Client: A glutamate in a strand near the target's N-terminus sits right against the antibody's CDR-H3 loop. The target is a Rieske domain-containing protein from Gemmatimonadaceae, possibly just one domain of it.

Target sequence: MSGADVGTWEPVARVDDVPTDYPLALALVDGRRICLVRVHDEVFAMEDRCPHRDFPLSGGDVVNGCLECPFHGARFDVRTGNCVSGPSEGDAVKVYPVLQVNGVVLLGGSYPVPGARTHDP

Starting Fv: VH: EVQLLESGGGLVQPGGSLRLSCAASGFTFSSNAMSWVRQAPGKGLEWVSAISGSGDYTYYADSVKGRFTISRDNSKNTLYLQMNSLRAEDTAVYYCVKHGGGTSTLFFSFMDSWGRGTTVTVSS VL: QSVLTQPPSVSEAPGQRVTIACSGSSSKYLPIFISWYQQLPGKAPTLLIYYTDLRPSGVSDRFSGSKSGTSASLAISGLQSEDEADYYCAAYRSHTPSVVFGGGTKVTVL

Computed backbone of the complex, before any changes:
């Protein structure tokens, strides 16, 4: 996997380390903070930042494929990062590509969320 | 193949300073995170510090924060540890360590190559 | 003391199997990536196991790693006199980029 791809894929966790009812918060070497979220055996990666006021998402719950911001109750689809309900409608959380190889979660670069508005210039 | 050669150890008084160096060869130095790991006489291993492949990100154990500085010169394939305000408990063999798993811009991974170590003794 | 707990020593007869546990003492030290290192007397450590259960090329299949919950284990089967060494686990913390080692386990072959 790594070394064969055009981009950079780095291991960040084992799949079994990622809970299903709440996110695994990671502090990356480059200073980013992310949430890993598992729905069944699929793992998703999101920025650990609610777009409304930059509160951490990592204290929230994961229910029906959505991560809920613990401070405002906004719910974000873990696949797309889009707000699906609550006070941050129209906003999105940055999502990152993920691969799984032999039970190891590999994190790739970031993708902009289509149609989402960002509050940072 | 991969070679890591530490130098700069020696005897120093408490409060003194030393600079450790590690000459690296046999791999693309800038592609891998590096660490210093130490071992006091008769004791276990203690991680001291790590630096990303680019050198842009550095991390330290609480026991050395504010006193030690890790750095690298990728043009010279050399890792450094500047040790200031040395204490008796810093007495140890210091190992230069290469992390595996690629560039390590996101995560410090397993430690796949270790140097022979250099000895630092802090004594009155 | 060490944030990862290992037994200080284990002993077994040649040909037997030993297991070394490595346990975290708090949720801050969740062992999301476990590696194991062998340190022969007077030598630098060498990597035995990475990513919890993978062996580098050249490491005997007598060595195996596993994990259950917050506890990881190294097993050595077919114990031989050259296996007398200190063994360390290491874990990578999820909330800050750092490495912690267990206290080490001395293996003695009777």
């Amino acid at each position: 996997m790594s070394g064969a791809d055009v981009g950079t894929w780095e291991p960040v966790a084992r799949v079994d380390d990622v809970p299903t009812d709440y996110p695994l918060a990671l502090a990356l070497v480059d200073g980013r903070r992310i949430c890993l979220v598992r729905v069944h055996d699929e793992v998703f990666a999101m920025e650990d930042r609610c777009p409304h006021r930059d509160f951490p998402l990592s204290g929230g719950d994961v229910v029906n494929g959505c991560l809920e911001c613990p401070f405002h109750g906004a719910r974000f689809d873990v696949r797309t990062g889009n707000c699906v309900s609550g006070p941050s409608e129209g906003d999105a959380v940055k999502v990152y590509p993920v691969l799984q190889v032999n039970g190891v979660v590999l994190l790739g670069g970031s993708y902009p969320v289509p149609g989402a508005r960002t509050h940072d210039p | 193949e991969v070679q890591l050669l530490e130098s700069g150890g020696g005897l120093v008084q408490p409060g003194g300073s030393l600079r450790l160096s590690c000459a690296a060869s046999g791999f693309t130095f800038s592609s891998n995170a590096m660490s210093w790991v130490r071992q006091a006489p008769g004791k276990g291993l203690e991680w001291v510090s790590a630096i990303s492949g680019s050198g842009d990100y550095t991390y330290y154990a609480d026991s050395v924060k504010g006193r030690f500085t890790i750095s690298r010169d990728n043009s010279k394939n050399t890792l450094y540890l500047q040790m200031n305000s040395l204490r008796a408990e810093d007495t140890a063999v210091y190992y230069c360590v290469k992390h595996g798993g690629g560039t390590s811009t996101l995560f410090f991974s397993f430690m796949d190559s270790w140097g022979r170590g250099t000895t630092v003794t802090v004594s009155s | 003391q060490s944030v990862l707990t290992q037994p200080p020593s284990v002993s077994e007869a040649p040909g037997q199997r030993v297991t070394i546990a490595c346990s975290g003492s708090s949720s801050k030290y969740l062992p999301i990536f476990i590696s194991w290192y062998q340190q022969l007397p007077g030598k630098a450590p060498t990597l035995l196991i990475y990513y919890t259960d993978l062996r580098p090329s050249g490491v005997s299949d007598r060595f195996s790693g596993s994990k259950s919950g917050t506890s990881a284990s190294l097993a050595i089967s077919g114990l031989q006199s050259e296996d007398e060494a200190d063994y360390y686990c290491a874990a990578y913390r999820s909330h800050t980029p750092s490495v912690v080692f267990g206290g080490g386990t001395k293996v003695t072959v009777l």

How do they meet?

Consultant: The structures here are models, so every effect on binding is a prediction, not a measurement. H: and L: mark the heavy and light chains, each numbered sequentially, and target residues have no prefix. That glutamate is Glu10. CDR-H3 hydrogen-bonds to it and reaches Val12 and Val29, while the light chain covers Pro11 through Arg14, Asp17 and Ala27.

Client: What does H:Leu106→Pro do in CDR-H3?

Consultant: The modelled interface deteriorates sharply, and no reliable pose emerges. The leucine's backbone hydrogen-bonds to Glu10 and to the Val29 backbone. Proline lacks an amide hydrogen and restricts the loop, which probably disrupts that arrangement.

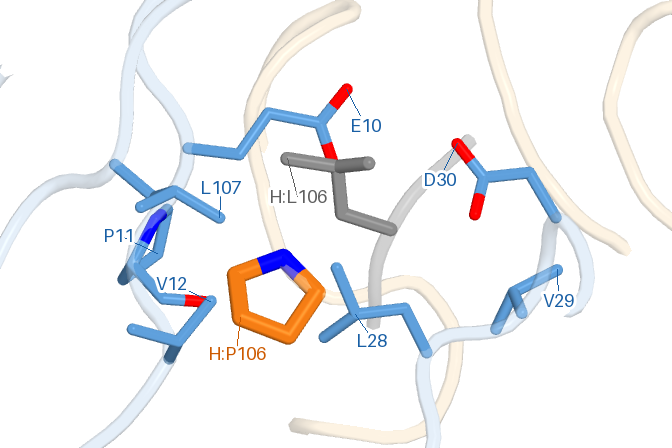
H:Leu106→Pro laid onto the earlier pose near Glu10, Val29 and Leu107, with the old side chain gray, the new one orange and target residues blue. Here and below, any dashes link polar atoms that lie close in one sampled model; the description keeps to bonds found in a majority of the models.

Client: And L:Tyr29→Arg/L:His95→Asp, in CDR-L1 and CDR-L3?

Consultant: The pair comes out ahead in the prediction and becomes the incumbent. The tyrosine has no steady contact, whereas the arginine lies against Ala25. L:Asp95 only grazes Ala27 and Arg33, like the histidine. Elsewhere, H:Leu106 gains Leu28, and L:Ile32 gains Ala13 and Leu26. The fit may be snugger, but neither change can be credited alone.

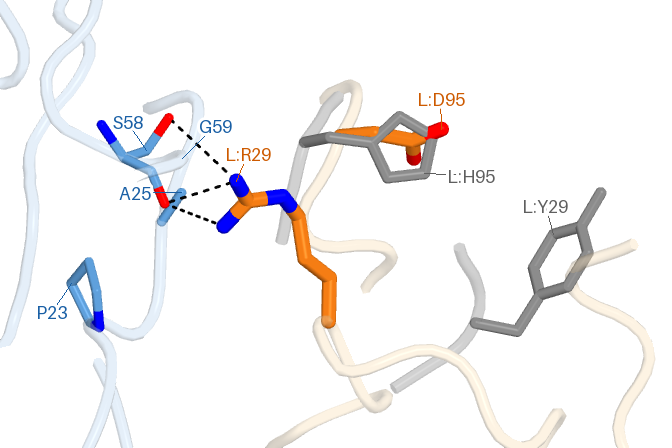
L:Tyr29→Arg/L:His95→Asp, with the old binder laid onto the new pose, near Pro23, Ala25, Ser58 and Gly59.

Client: What about L:Thr52→Asp in CDR-L2?

Consultant: It is predicted to strengthen binding, and it is kept. Threonine merely rests against Arg14, but aspartate forms a salt bridge with it, as neighbouring L:Asp53 does in the starting design. That attraction apparently outweighs the like charge of nearby Asp17. H:Phe107 also picks up Leu28.

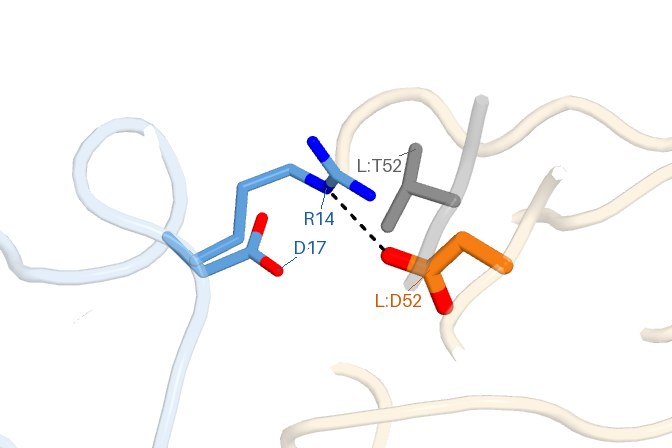
L:Thr52→Asp with target residues Arg14 and Asp17.

Client: How does H:Tyr59→Arg/L:Ile32→Thr fare?

Consultant: It falls far behind the incumbent in the prediction. In CDR-H2, the tyrosine lies against Val29 and hydrogen-bonds to its backbone, while arginine hardly reaches it. In CDR-L1, the smaller, polar threonine keeps Ala13 but loses Leu26. Both changes uncover nonpolar surface, so either could be responsible.

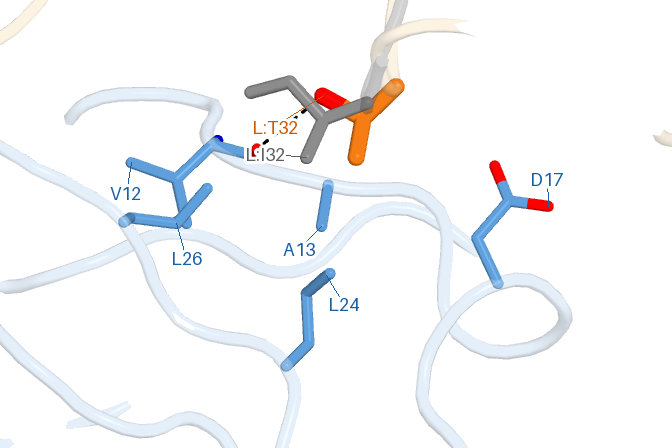
L:Ile32→Thr near Val12, Ala13, Leu24 and Leu26.

Client: What happens with H:Leu106→Ala/L:Arg29→Lys?

Consultant: The modelled interface deteriorates, so the pair is dropped. Alanine preserves the backbone hydrogen bonds and the Leu28 contact, but no longer nestles against Glu10 or Leu107. The arginine only brushes Asp16, Asp17 and Tyr22 in the incumbent, and lysine has no steady partner. Lost leucine packing is a plausible cause, though this step doesn't isolate it.

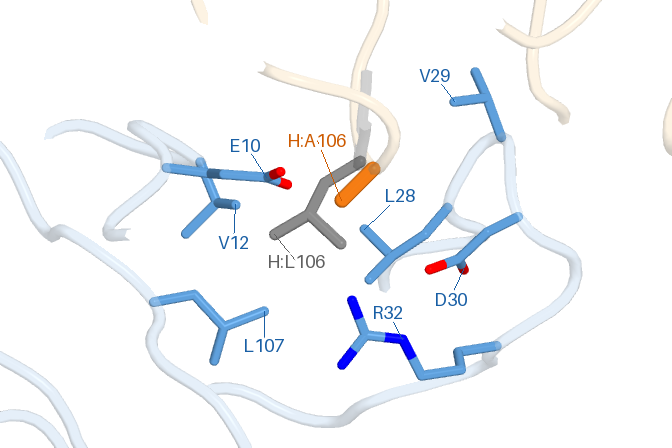
H:Leu106→Ala near Glu10, Leu28, Val29 and Leu107.

Client: And H:Thr105→Ile, next door?

Consultant: This is predicted to weaken binding greatly. Threonine hydrogen-bonds to Glu10 through both backbone and side chain. Isoleucine loses those bonds, leans on Glu10 and Val12, and takes over the Val29 backbone pairing from H:Leu106. The loop seems to shift, and the new nonpolar contacts apparently cannot replace polar partners for the carboxylate.

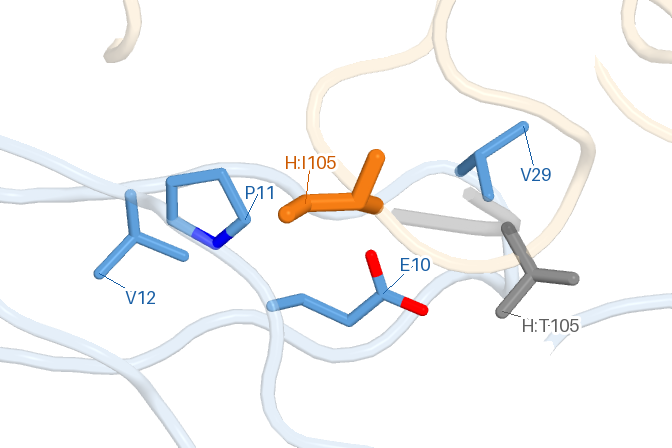
H:Thr105→Ile near Glu10, Pro11, Val12 and Val29.

Client: What does L:Val99→Ala do in CDR-L3?

Consultant: It comes out behind in the prediction. Neither residue touches the target steadily, yet H:Phe107 loses Val12 and Leu28, and L:Pro97 loses Val29. The valine may support the binding loops from within the antibody.

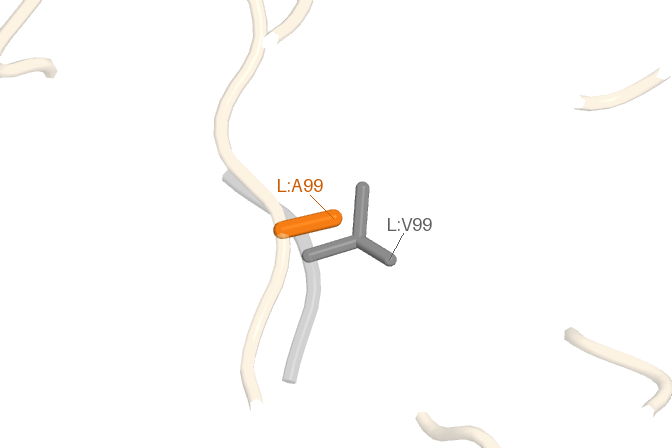
L:Val99→Ala, with no target residue close enough to be drawn.

Client: How about L:Tyr51→Gln in CDR-L2?

Consultant: The modelled interface deteriorates badly. Glutamine keeps both the Pro11 contact and the backbone hydrogen bond to Arg14. Farther off, L:Pro97 loses Val29 while CDR-H2 gains contacts. Those shifts don't explain so large a drop, though a flat ring may cover Pro11 better than a flexible amide.

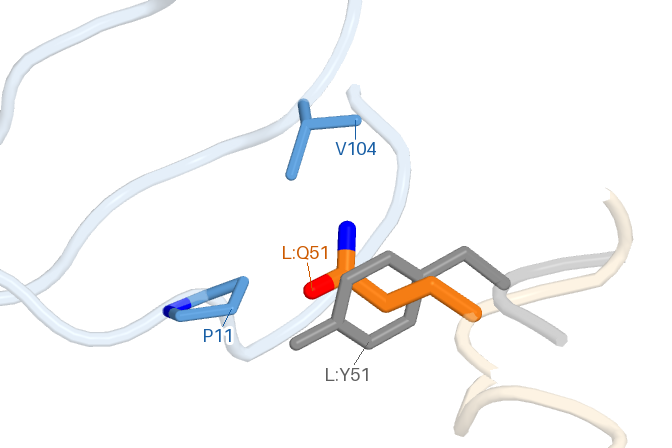
L:Tyr51→Gln near Pro11 and Val104.

Client: And L:Pro97→Leu in CDR-L3?

Consultant: A large weakening of binding is predicted. Proline sits against Ala27 and Val29. Leucine trades Val29 for Arg33, and the backbone hydrogen bond between L:Ser94 and Ala27 disappears. The proline ring probably holds the loop in a shape that allows that pairing.

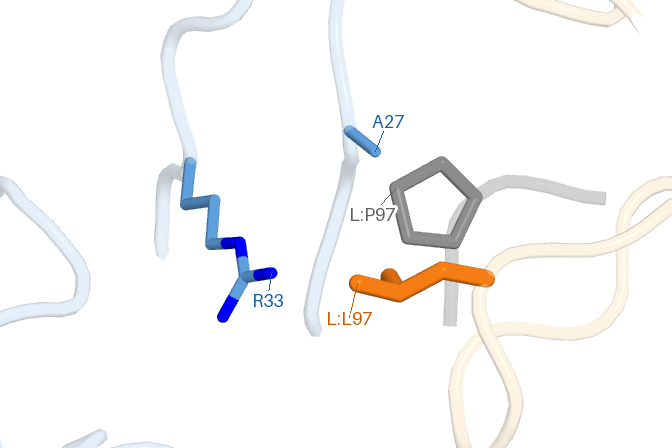
L:Pro97→Leu, with the old binder laid onto the new pose, near Ala27 and Arg33.

Client: What comes of H:Phe107→Tyr/L:Asp52→Glu?

Consultant: Together they land far behind in the prediction, with no trustworthy pose. The CDR-H3 phenylalanine rests on Val12, Leu26 and Leu28, where a hydroxyl might lack a partner. Glutamate keeps the aspartate's charge, but its extra length might suit Arg14 less well or approach Asp17. The two effects can't be separated.

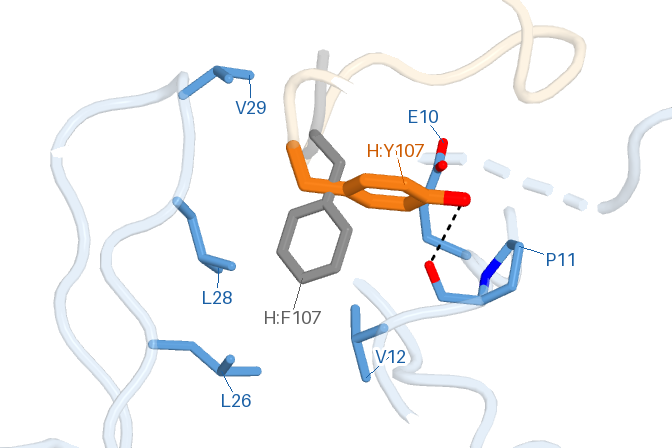
H:Phe107→Tyr near Val12, Leu26 and Leu28.

Client: What about L:Phe33→Ile in CDR-L1?

Consultant: The modelled interface deteriorates severely, and the complex has no dependable pose. Phenylalanine spans Pro11, Val12, Ala13 and Arg14. Isoleucine is also hydrophobic, but its shorter, branched shape presumably cannot cover that stretch.

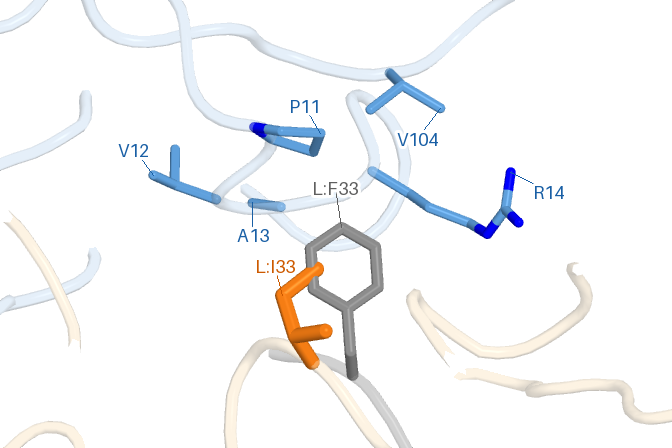
L:Phe33→Ile near Pro11, Val12, Ala13, Arg14 and Val104.

Client: And its neighbour, L:Ile32→Leu?

Consultant: The modelled interface improves, giving a new incumbent. Leucine keeps Leu26 and exchanges Ala13 for Val12, while H:Phe107 adds a contact with Glu10. Branching farther from the backbone may fit this nonpolar patch better. That also agrees with the loss of Leu26 when the shorter threonine sits here.

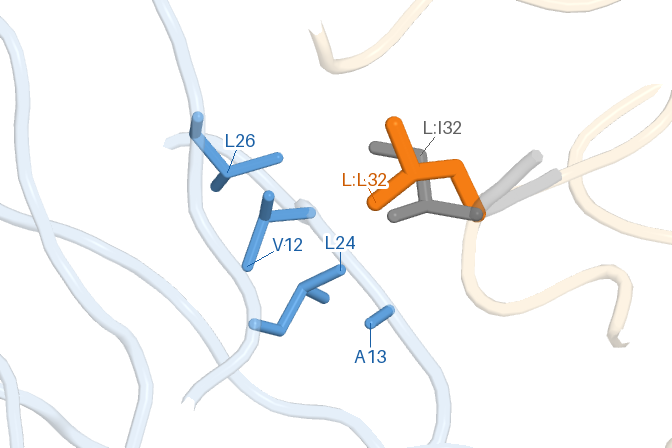
L:Ile32→Leu near Val12, Ala13, Leu24 and Leu26.

Client: How does L:Ser94→Gly in CDR-L3 turn out?

Consultant: It is predicted to weaken binding and is not kept. The backbone bond to Ala27 survives, but H:Phe107 slips from Leu26 and Leu28 toward Pro11, and L:Phe33 loses Val104. Glycine's flexibility may loosen the surrounding fit.

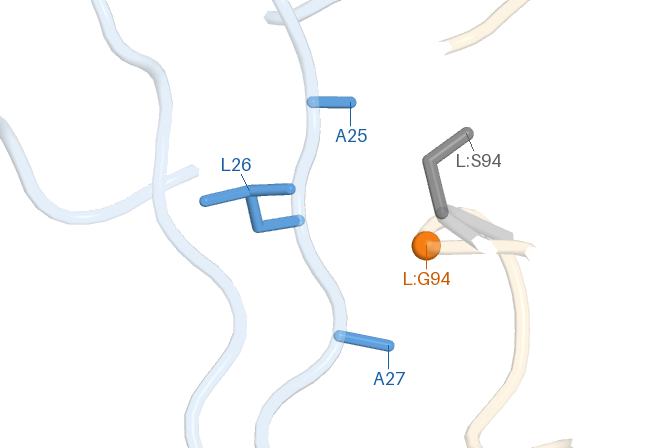
L:Ser94→Gly near Ala25, Leu26 and Ala27.

Client: And H:Leu106→Arg?

Consultant: The prediction puts it far behind. Arginine forms a salt bridge with Glu10, but gives up the backbone bonds to Glu10 and Val29 and the Leu107 contact. L:Leu32, L:Phe33 and L:Pro97 each lose a contact too. Considered alongside proline and alanine, this suggests the position needs both its backbone bonds and leucine's nonpolar bulk.

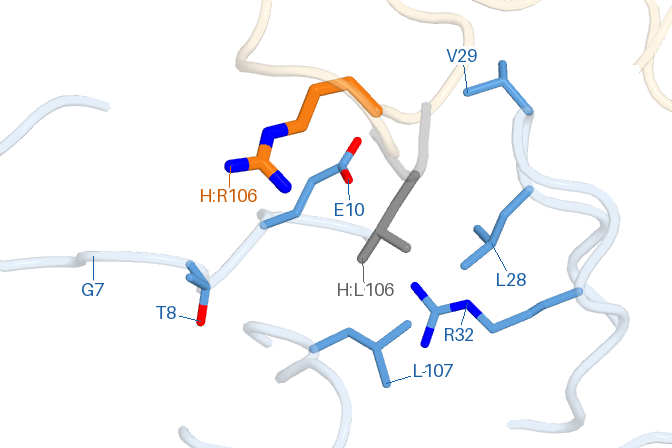
H:Leu106→Arg near Glu10, Val29, Arg32 and Leu107.

Client: Which design is best overall?

Consultant: The one carrying L:Tyr29→Arg/L:Ile32→Leu/L:Thr52→Asp/L:His95→Asp. It comes out far ahead of the start in the prediction, with a confidently modelled interface.

Final Fv: VH: EVQLLESGGGLVQPGGSLRLSCAASGFTFSSNAMSWVRQAPGKGLEWVSAISGSGDYTYYADSVKGRFTISRDNSKNTLYLQMNSLRAEDTAVYYCVKHGGGTSTLFFSFMDSWGRGTTVTVSS VL: QSVLTQPPSVSEAPGQRVTIACSGSSSKRLPLFISWYQQLPGKAPTLLIYYDDLRPSGVSDRFSGSKSGTSASLAISGLQSEDEADYYCAAYRSDTPSVVFGGGTKVTVL

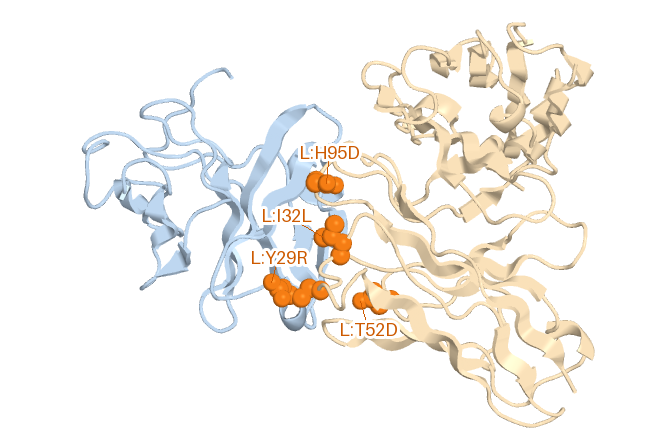
The whole final complex, with the target pale blue, the binder pale orange and side chains that differ from the start as orange spheres.

Client: So what does this target want from a binder?

Consultant: The predictions favor hydrogen bonds around Glu10, supplied in this design by H:Ser104 and the backbones of H:Thr105 and H:Leu106. They favor backbone pairing with Val29 through H:Leu106 and with Ala27 through L:Ser94.

Around Val12, Leu26 and Leu28, they favor well-fitted nonpolar side chains, namely H:Phe107 and L:Leu32. Aromatic rings at L:Phe33 and L:Tyr51 suit the Pro11 stretch, while H:Tyr59 and L:Pro97 cover Val29. Arg14 suits the short acids L:Asp52 and L:Asp53, and Asp17 pairs with the framework's L:Lys67.

They disfavor replacing those light-chain rings, putting isoleucine at H:105, or putting proline or arginine at H:106. Avoid disturbing the likely loop supports L:Ser94, L:Pro97 and L:Val99 as well. In these models, a new salt bridge helps where the surrounding fit survives, and does not make up for lost backbone bonds and packing.